Redesigning a nanobody against a Brachyspira lipocalin-like protein

The starting design is a nanobody of 119 residues that sits across several strands and neighboring loops of its target, a lipocalin-like domain-containing protein from Brachyspira. All structures and effects on binding here are computed, not measured, and may be mistaken.

Target sequence: MKKIITTILALTLLSAFSMSCSKGFNFYDLGGTWVGNGGSFSIDTSAKTINKDNKIYTISGDLPETKAQMLTITFQNVDMGTTLVFTSKTEANGTGDFNGSWTKQ

Starting binder: DVQLVESGGGLVQAGGSLRLSCAASGFTIGDDNLYWGRQAPGKGREWVSGIQPFGGDTYYADSVKGRFTISRDNAKNTLYLQMNNLKPEDTALYYCARLDVSNSFELYWGQGTQVTVSS

The two are predicted to dock like this:
Amino acid sequence: MKKIITTILALTLLSAFSMSCSKGFNFYDLGGTWVGNGGSFSIDTSAKTINKDNKIYTISGDLPETKAQMLTITFQNVDMGTTLVFTSKTEANGTGDFNGSWTKQ
Amino acid sequence: DVQLVESGGGLVQAGGSLRLSCAASGFTIGDDNLYWGRQAPGKGREWVSGIQPFGGDTYYADSVKGRFTISRDNAKNTLYLQMNNLKPEDTALYYCARLDVSNSFELYWGQGTQVTVSS
């Protein structure tokens, strides 16, 4: 009884860890159209750009290929107060030009 | 109160090195996005380097890649920027920044530390 319960718990913890790692995302999972109260923007993962209100935002620095539970994007052609934080493949929060919450269509 | 206090700036000859420190208080670093940014005279503010949240990857602007290294010491609640092979173009006021990804998604900045690179 005790040995079986311990084994099940250990397998459950390993499964949760494995599912968490496999459910992560990187920049290349985020392509497409995002909408929120501030309007919409689109991500072109091939060009590494975001288009909002006919302005092209060029992403600064290298983008990690490792999948994670959160990804922050900064830009090289605007003030450093403009950021996007992706909290899942479908949800994001921004500052500056991207202020507010965003959801992928 | 959240505070970020930068230090370690100064005057250095081209090719030299400096290490910047950013002491954080009012929050525990580790889970948040931490950044270095800079503003050169007459220019806008630009991102230099960052650490993704939750022990994620580091990243660098193209202009500093291979020369600058971001790091942190969680025990001292301090962020660092090691700057090697400095160029006159690196002359700027350097800011430490925090993006609160756990609660408010607000961006906080320090007052900055001046780096001046002479030729």
């Amino acid at each position: 009884m005790k040995k079986i319960i311990t084994t099940i718990l250990a397998l459950t913890l390993l499964s949760a860890f494995s599912m968490s790692c496999s459910k992560g995302f990187n920049f290349y999972d985020l392509g497409g159209t995002w909408v929120g109260n501030g309007g919409s923007f689109s991500i072109d993962t091939s060009a590494k750009t975001i288009n909002k209100d006919n302005k092209i935002y060029t992403i600064s620095g290298d983008l990690p290929e490792t999948k994670a539970q959160m990804l922050t994007i900064t830009f090289q052609n605007v003030d450093m107060g403009t950021t996007l934080v992706f909290t899942s493949k479908t949800e994001a929060n921004g500052t500056g030009d991207f202020n507010g919450s965003w959801t992928k269509q | 109160d959240v505070q970020l206090v930068e230090s370690g700036g100064g005057l250095v000859q081209a090719g030299g090195s400096l290490r910047l420190s950013c002491a954080a208080s009012g929050f525990t670093i580790g889970d948040d996005n931490l950044y270095w940014g800079r503003q050169a005279p007459g220019k806008g503010r630009e991102w230099v380097s960052g650490i993704q949240p939750f022990g994620g990857d580091t990243y660098y602007a193209d202009s500093v890649k291979g020369r600058f290294t971001i790091s942190r010491d969680n025990a001292k609640n301090t962020l660092y920027l090691q700057m090697n092979n400095l160029k006159p173009e690196d002359t700027a006021l350097y800011y430490c920044a925090r993006l609160d990804v756990s609660n408010s998604f607000e961006l906080y900045w320090g007052q900055g530390t001046q780096v001046t690179v002479s030729s």

Numbering runs sequentially along each chain, not by an antibody scheme. The binder's CDR3 lies over the target's strands around V85, CDR1 meets target T72 and T74, and CDR2 reaches target P64, M70 and T72. The framework joins in: binder R45 and K65 form salt bridges with target D79 and D62, respectively, and binder W109 rests against target M80 and G81.

What happens with P53R+D57Q+Y59N+L99F? In the starting binder, P53 touches target M70, D57 touches target P64, Y59 grazes target D62 and T74, and L99 rests on target V85. Predicted affinity is much lower. The binder cannot be placed reliably on the target, so there are no new contacts to interpret, and no single substitution can be blamed.

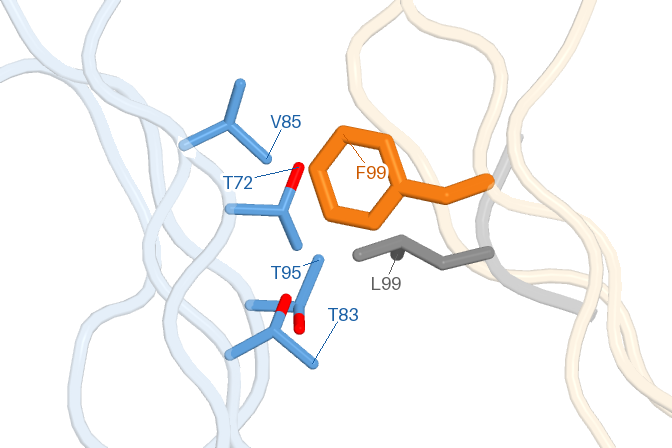
L99F is shown near target T72, T83, V85 and T95, with the old side chain gray, the new one orange and target residues blue. Throughout, dashed lines are the polar contacts of just the one model drawn; a bond that most other predictions lack is treated as absent in the text.

What does D57Y do alone, at the CDR2 position that leans on target P64? It is expected to hurt relative to the start. The tyrosine keeps that contact and hydrogen bonds to the backbone of target D62, but binder F54 comes off target M70. Fitting the ring may cost packing elsewhere in the loop.

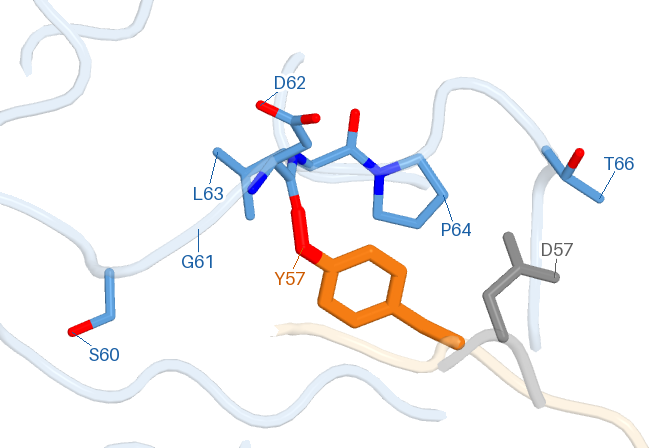
D57Y is shown beside target D62, L63 and P64.

How does Y59S fare, replacing a CDR2 tyrosine that only brushes target D62 and T74? Predicted affinity is higher, making this the best design so far. Serine hardly reaches the target either, but the binder's own D62 no longer lies close to target D62. Removing the bulky ring may let the binder settle with less repulsion between these acids.

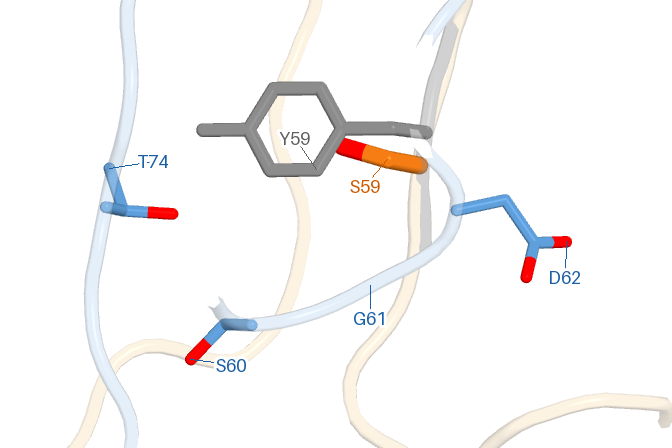
Y59S is shown with target S60, G61, D62 and T74.

With Y59S carried forward, what comes of Q52D+F54Y+D57Y+V101I? Binder Q52 lies against target T72 and hydrogen bonds to its backbone, binder F54 and V101 touch target M70, and binder D57 meets target P64. The set is predicted to destabilize the complex greatly. No dependable arrangement of the two proteins emerges, leaving the cause unresolved.

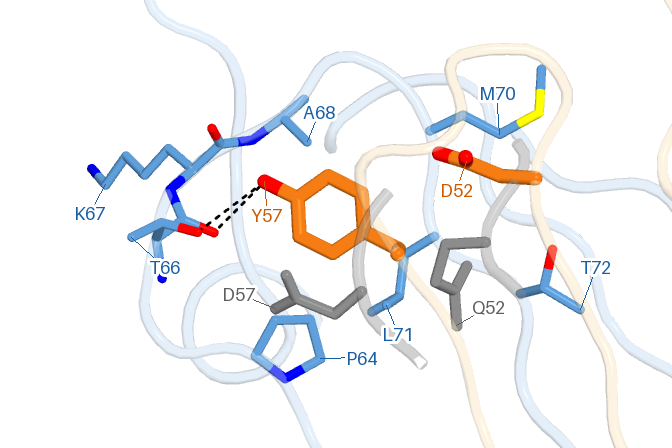
D57Y and Q52D are shown near target P64, M70, L71 and T72.

What about A97K, at the base of CDR3, where alanine only just reaches target M80? Predicted affinity is far lower. The lysine lies along target M80 and hydrogen bonds to its backbone and to target T83, while binder F105 loses target T87. The new bonds probably fail to repay the cost of crowding a long, charged side chain into the interface.

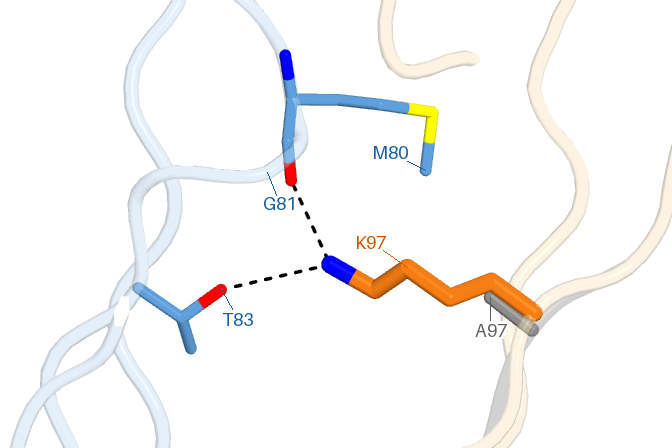
A97K is shown with target M80, G81 and T83.

How does L34M+D57Y+V101I+N103Y compare? Binder L34 and N103 have no consistent contact with the target, while binder D57 touches target P64 and binder V101 touches target M70. The combination is expected to hurt. Y57 bonds to the backbone of target D62, I101 adds target V85, and the other two substitutions stay out of contact. However, binder Q52 loses target T72 and binder F54 loses target M70, which may outweigh the gains.

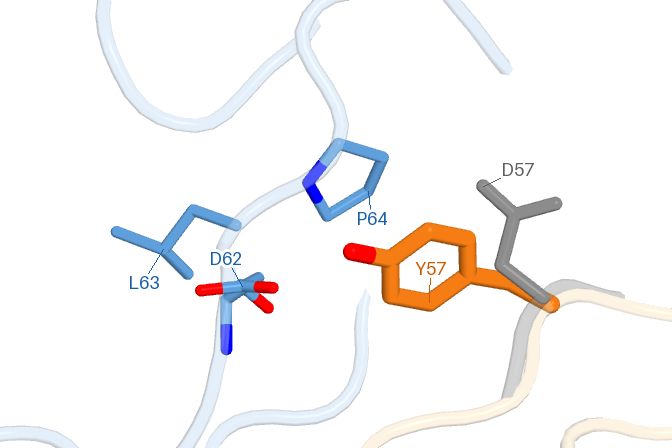
D57Y is shown by target D62, L63 and P64, with the old binder laid onto the new pose.

What follows from F54L, where a CDR2 ring rests on target M70? This design has lower predicted affinity. Leucine finds no lasting contact, and packing also disappears between binder P53, Q52 and R45 and target M70, T72 and M80, respectively. The penalty may come from this wider loosening more than from the missing ring itself.

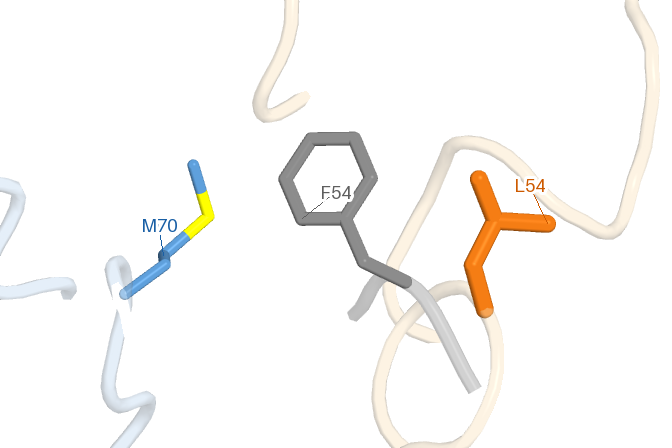
F54L is shown next to target M70.

What does F105L do in CDR3, where phenylalanine covers target V85, T87 and N93? It is predicted to destabilize the complex strongly. Leucine keeps target V85 and N93 and reaches target G94 and T95, but gives up T87. Hydrophobic character alone seems insufficient, and a flat ring probably fits these strands better than a branched chain.

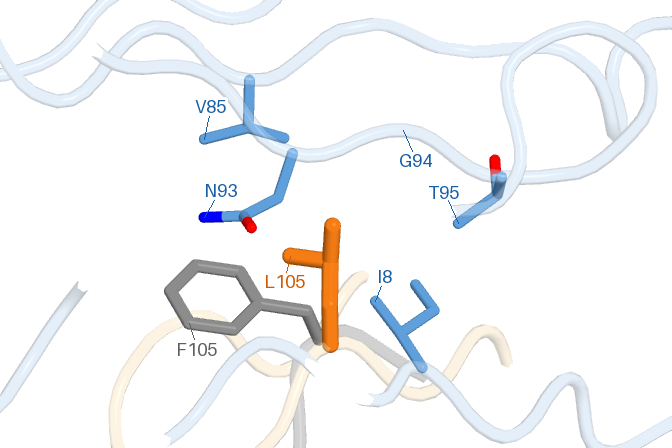
F105L is shown with target V85, N93, G94 and T95, with the old binder laid onto the new pose.

And F105H, which offers a different ring to target V85, T87 and N93? Predicted affinity is much lower than for the best design so far. The binder's placement becomes uncertain, so contacts cannot explain the result. Histidine may be too small and polar to stand in for phenylalanine.

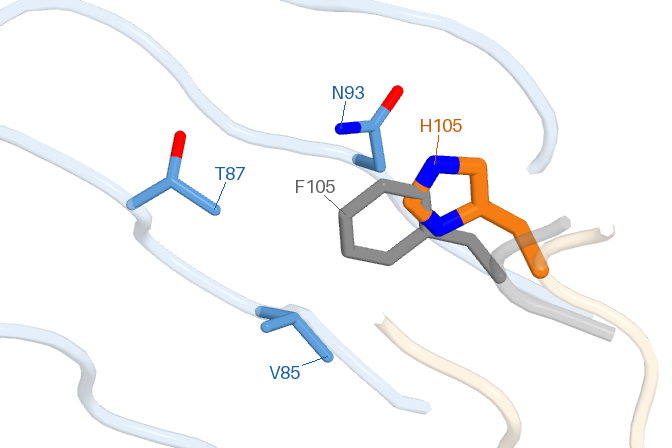
F105H is shown with target V85, T87 and N93.

What if F105D puts an acid in place of the ring on target V85, T87 and N93? The substitution is expected to hurt a great deal. Again there is no trustworthy model of the complex. A short carboxylate would plausibly leave the valine uncovered and be costly to pull out of water.

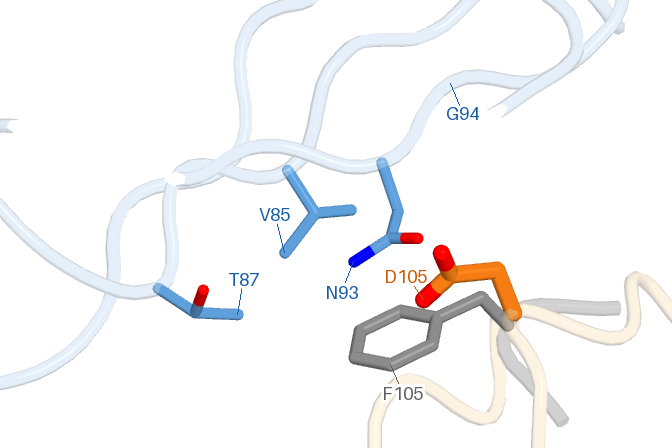
F105D is shown near target V85, T87 and N93, with the variant laid onto the earlier design's pose.

What is the effect of L107Y, at a CDR3 leucine lying against target G81? It is predicted to destabilize the complex. Tyrosine keeps that contact, adds target T83 and hydrogen bonds to the backbone of target M80. Yet binder R45, Q52 and P53 lose the same packing as with F54L, suggesting that the larger side chain shifts how the binder sits.

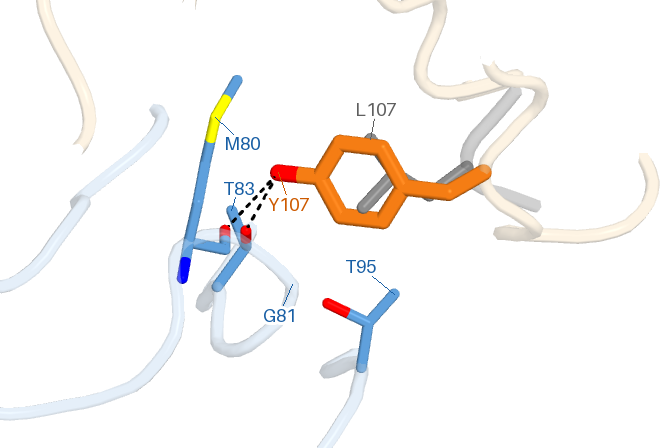
L107Y is shown among target M80, G81, T83 and T95.

How does N33Y turn out, changing the CDR1 asparagine that touches target T72? Predicted affinity is much higher, and Y59S+N33Y becomes the best design so far. The tyrosine spans target T72 and T74. Binder Y35 leaves target T74 and hydrogen bonds to the backbone of target M80, which binder Y95 now also touches. The ring likely covers the threonines more fully while helping nearby residues engage the methionine's loop.

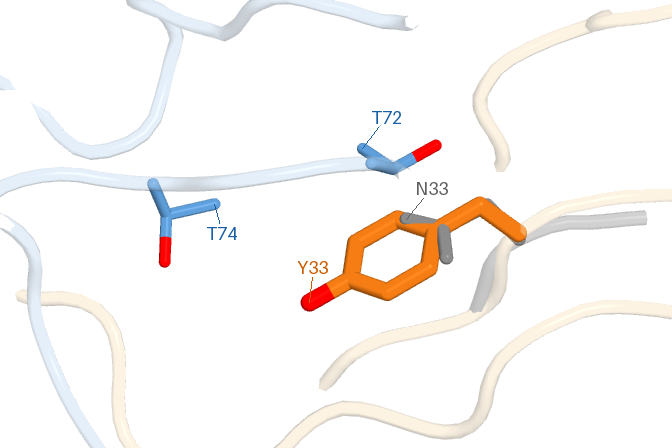
N33Y is shown with target T72 and T74.

On that background, what does Y35M+D57Y+S59D+L99Q do? Binder Y35 touches target M80 and bonds to its backbone, binder D57 meets target P64, binder S59 skims target D62, and binder L99 sits on target V85. Together the substitutions are predicted to stabilize the complex, and all are carried forward.

M35 stays against target M80, and Q99 keeps target V85 while hydrogen bonding to target T83. Y57 bonds to the backbone of target L63, and D59 to that of target D62 and L63. These bonds may outweigh the repulsion between binder D59 and target D62. No substitution can take the credit alone, and since D57Y by itself lowers the starting design's predicted affinity, its value may depend on its neighbors.

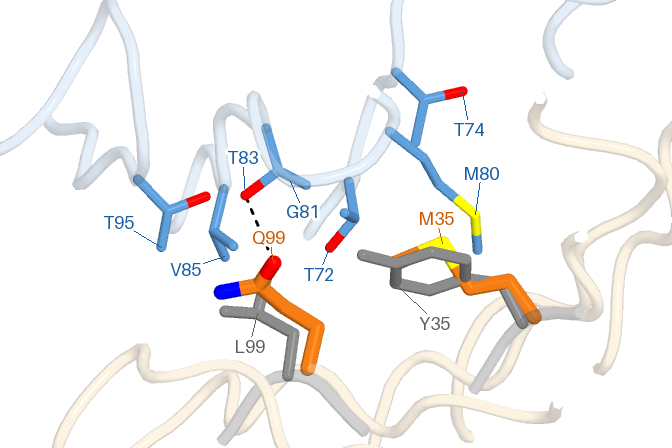
L99Q and Y35M are shown with target T74, M80, T83 and V85.

What does F54V change, trading the ring on target M70 for a small branched side chain? Predicted affinity is about the same, and the best design so far keeps phenylalanine. Valine makes no regular contact, and binder R45 loses a backbone hydrogen bond to target D79. Binder P53 and V101 still cover target M70, which may make the ring dispensable in this design.

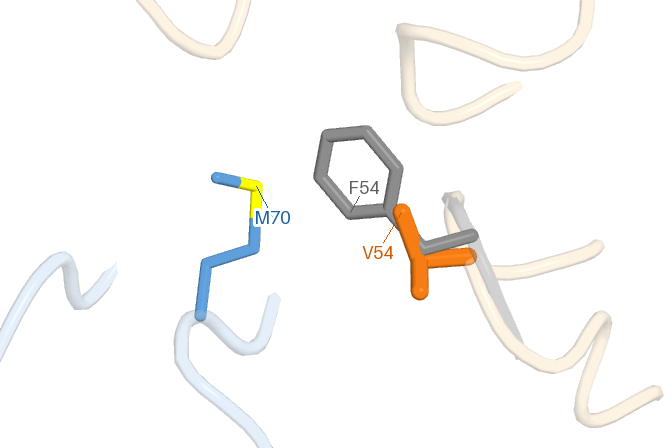
F54V is shown beside target M70.

What happens with Q52E, where glutamine touches target L71 and bonds to the backbone of target T72? It is expected to hurt considerably. Glutamate bonds to both the backbone and side chain of that threonine, but binder Y57 loses its bond to target L63, and the D62 residues of binder and target draw close again. Extra negative charge may unsettle CDR2 beside an already acidic region.

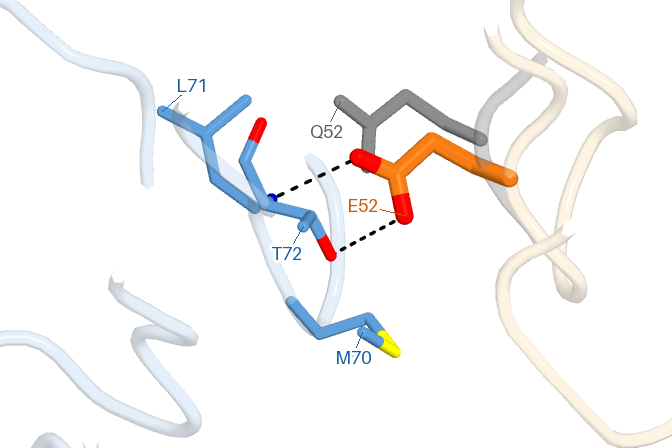
Q52E is shown with target M70, L71 and T72.

How does D59Y fare, restoring the original tyrosine where aspartate lies against target G61 and D62 and bonds to the backbone of target D62 and L63? Predicted affinity is far lower. Tyrosine bonds to the backbone of target T72 instead, and binder Y57 also loses its bond to target L63. As with Y59S, the comparison suggests that a small polar residue fits this loop better.

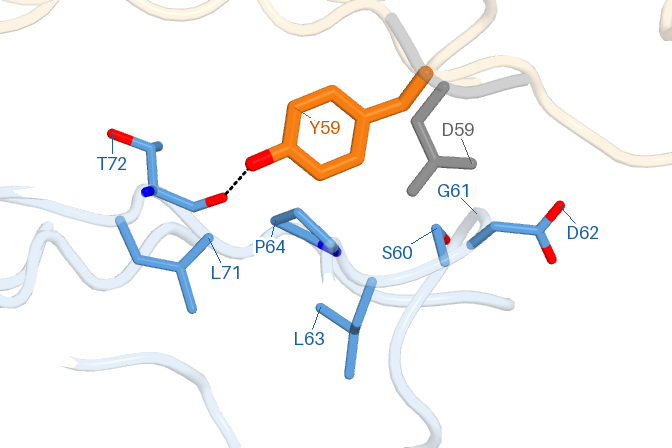
D59Y is shown near target G61, D62, L63 and T72.

What comes of F105E, with the ring still resting on target V85, T87 and N93 in the best design so far? It is predicted to destabilize the complex severely. Glutamate merely skims target N93, G94, T95 and S101. Binder S104 moves onto target V85 as binder V101 leaves it, probably a poor replacement for the lost nonpolar cover.

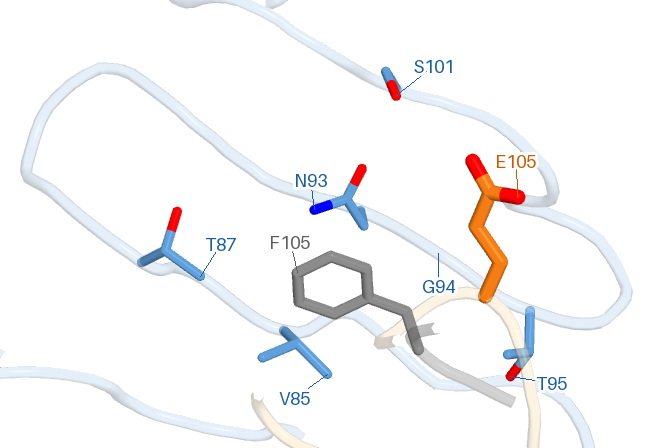
F105E is shown with target V85, T87, N93 and T95.

And F105K, which puts a positive charge where phenylalanine meets target V85, T87 and N93? Predicted affinity is lower, though the drop is smaller than with glutamate. Lysine only grazes target T95, and binder W47 and P53 lose target M80 and M70, respectively. Loss of the ring's packing is again the likely cause, but the contacts do not explain the milder penalty.

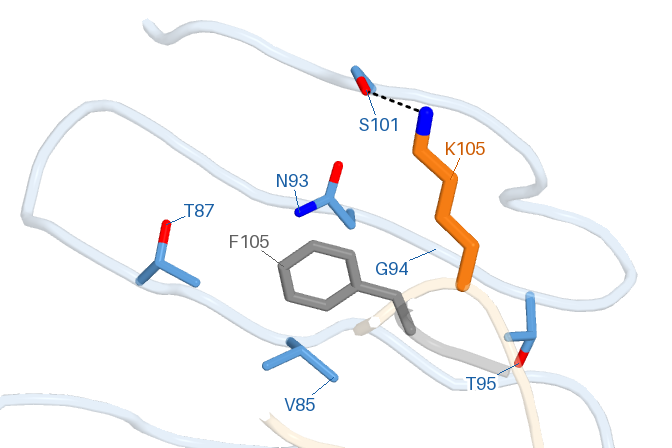
F105K is shown with target V85, T87, N93 and T95.

The best design overall carries N33Y+Y35M+D57Y+Y59D+L99Q relative to the start, and its predicted affinity is much higher, with a confidently modelled interface.

Final binder: DVQLVESGGGLVQAGGSLRLSCAASGFTIGDDYLMWGRQAPGKGREWVSGIQPFGGYTDYADSVKGRFTISRDNAKNTLYLQMNNLKPEDTALYYCARQDVSNSFELYWGQGTQVTVSS

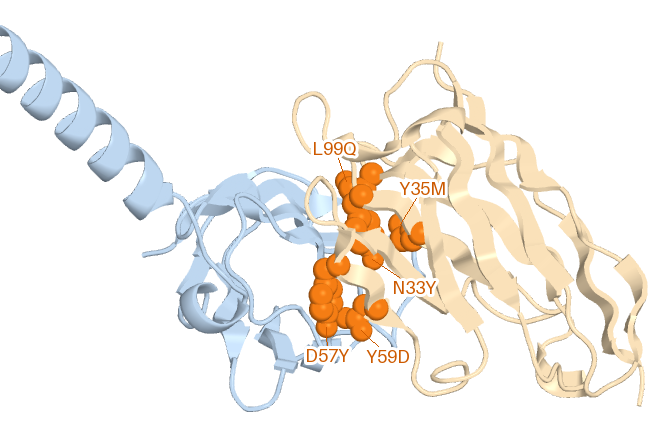
The whole final complex is shown with the target pale blue, the binder pale orange and the side chains that differ from the start as orange spheres.

What, then, does this target want from a binder? The predictions favor aromatic rings at two binder positions: tyrosine at 33 over target T72, and phenylalanine at 105 over target V85, T87 and N93, where leucine, histidine and charges of either sign all fall short. They also favor neutral glutamine at binder position 52 and a small polar residue at 59, beside the target loop around D62. Binder M35, Y57, D59 and Q99 are favored as a group, while binder R45, W47, Y95 and W109 surround target M80 in the model, though their importance is untested.

The predictions argue against an acid at binder position 52, tyrosine at 59 or 107, and lysine at 97. Each of these forms a new hydrogen bond yet lowers predicted affinity, so a local gain has to be weighed against what the rest of the interface gives up.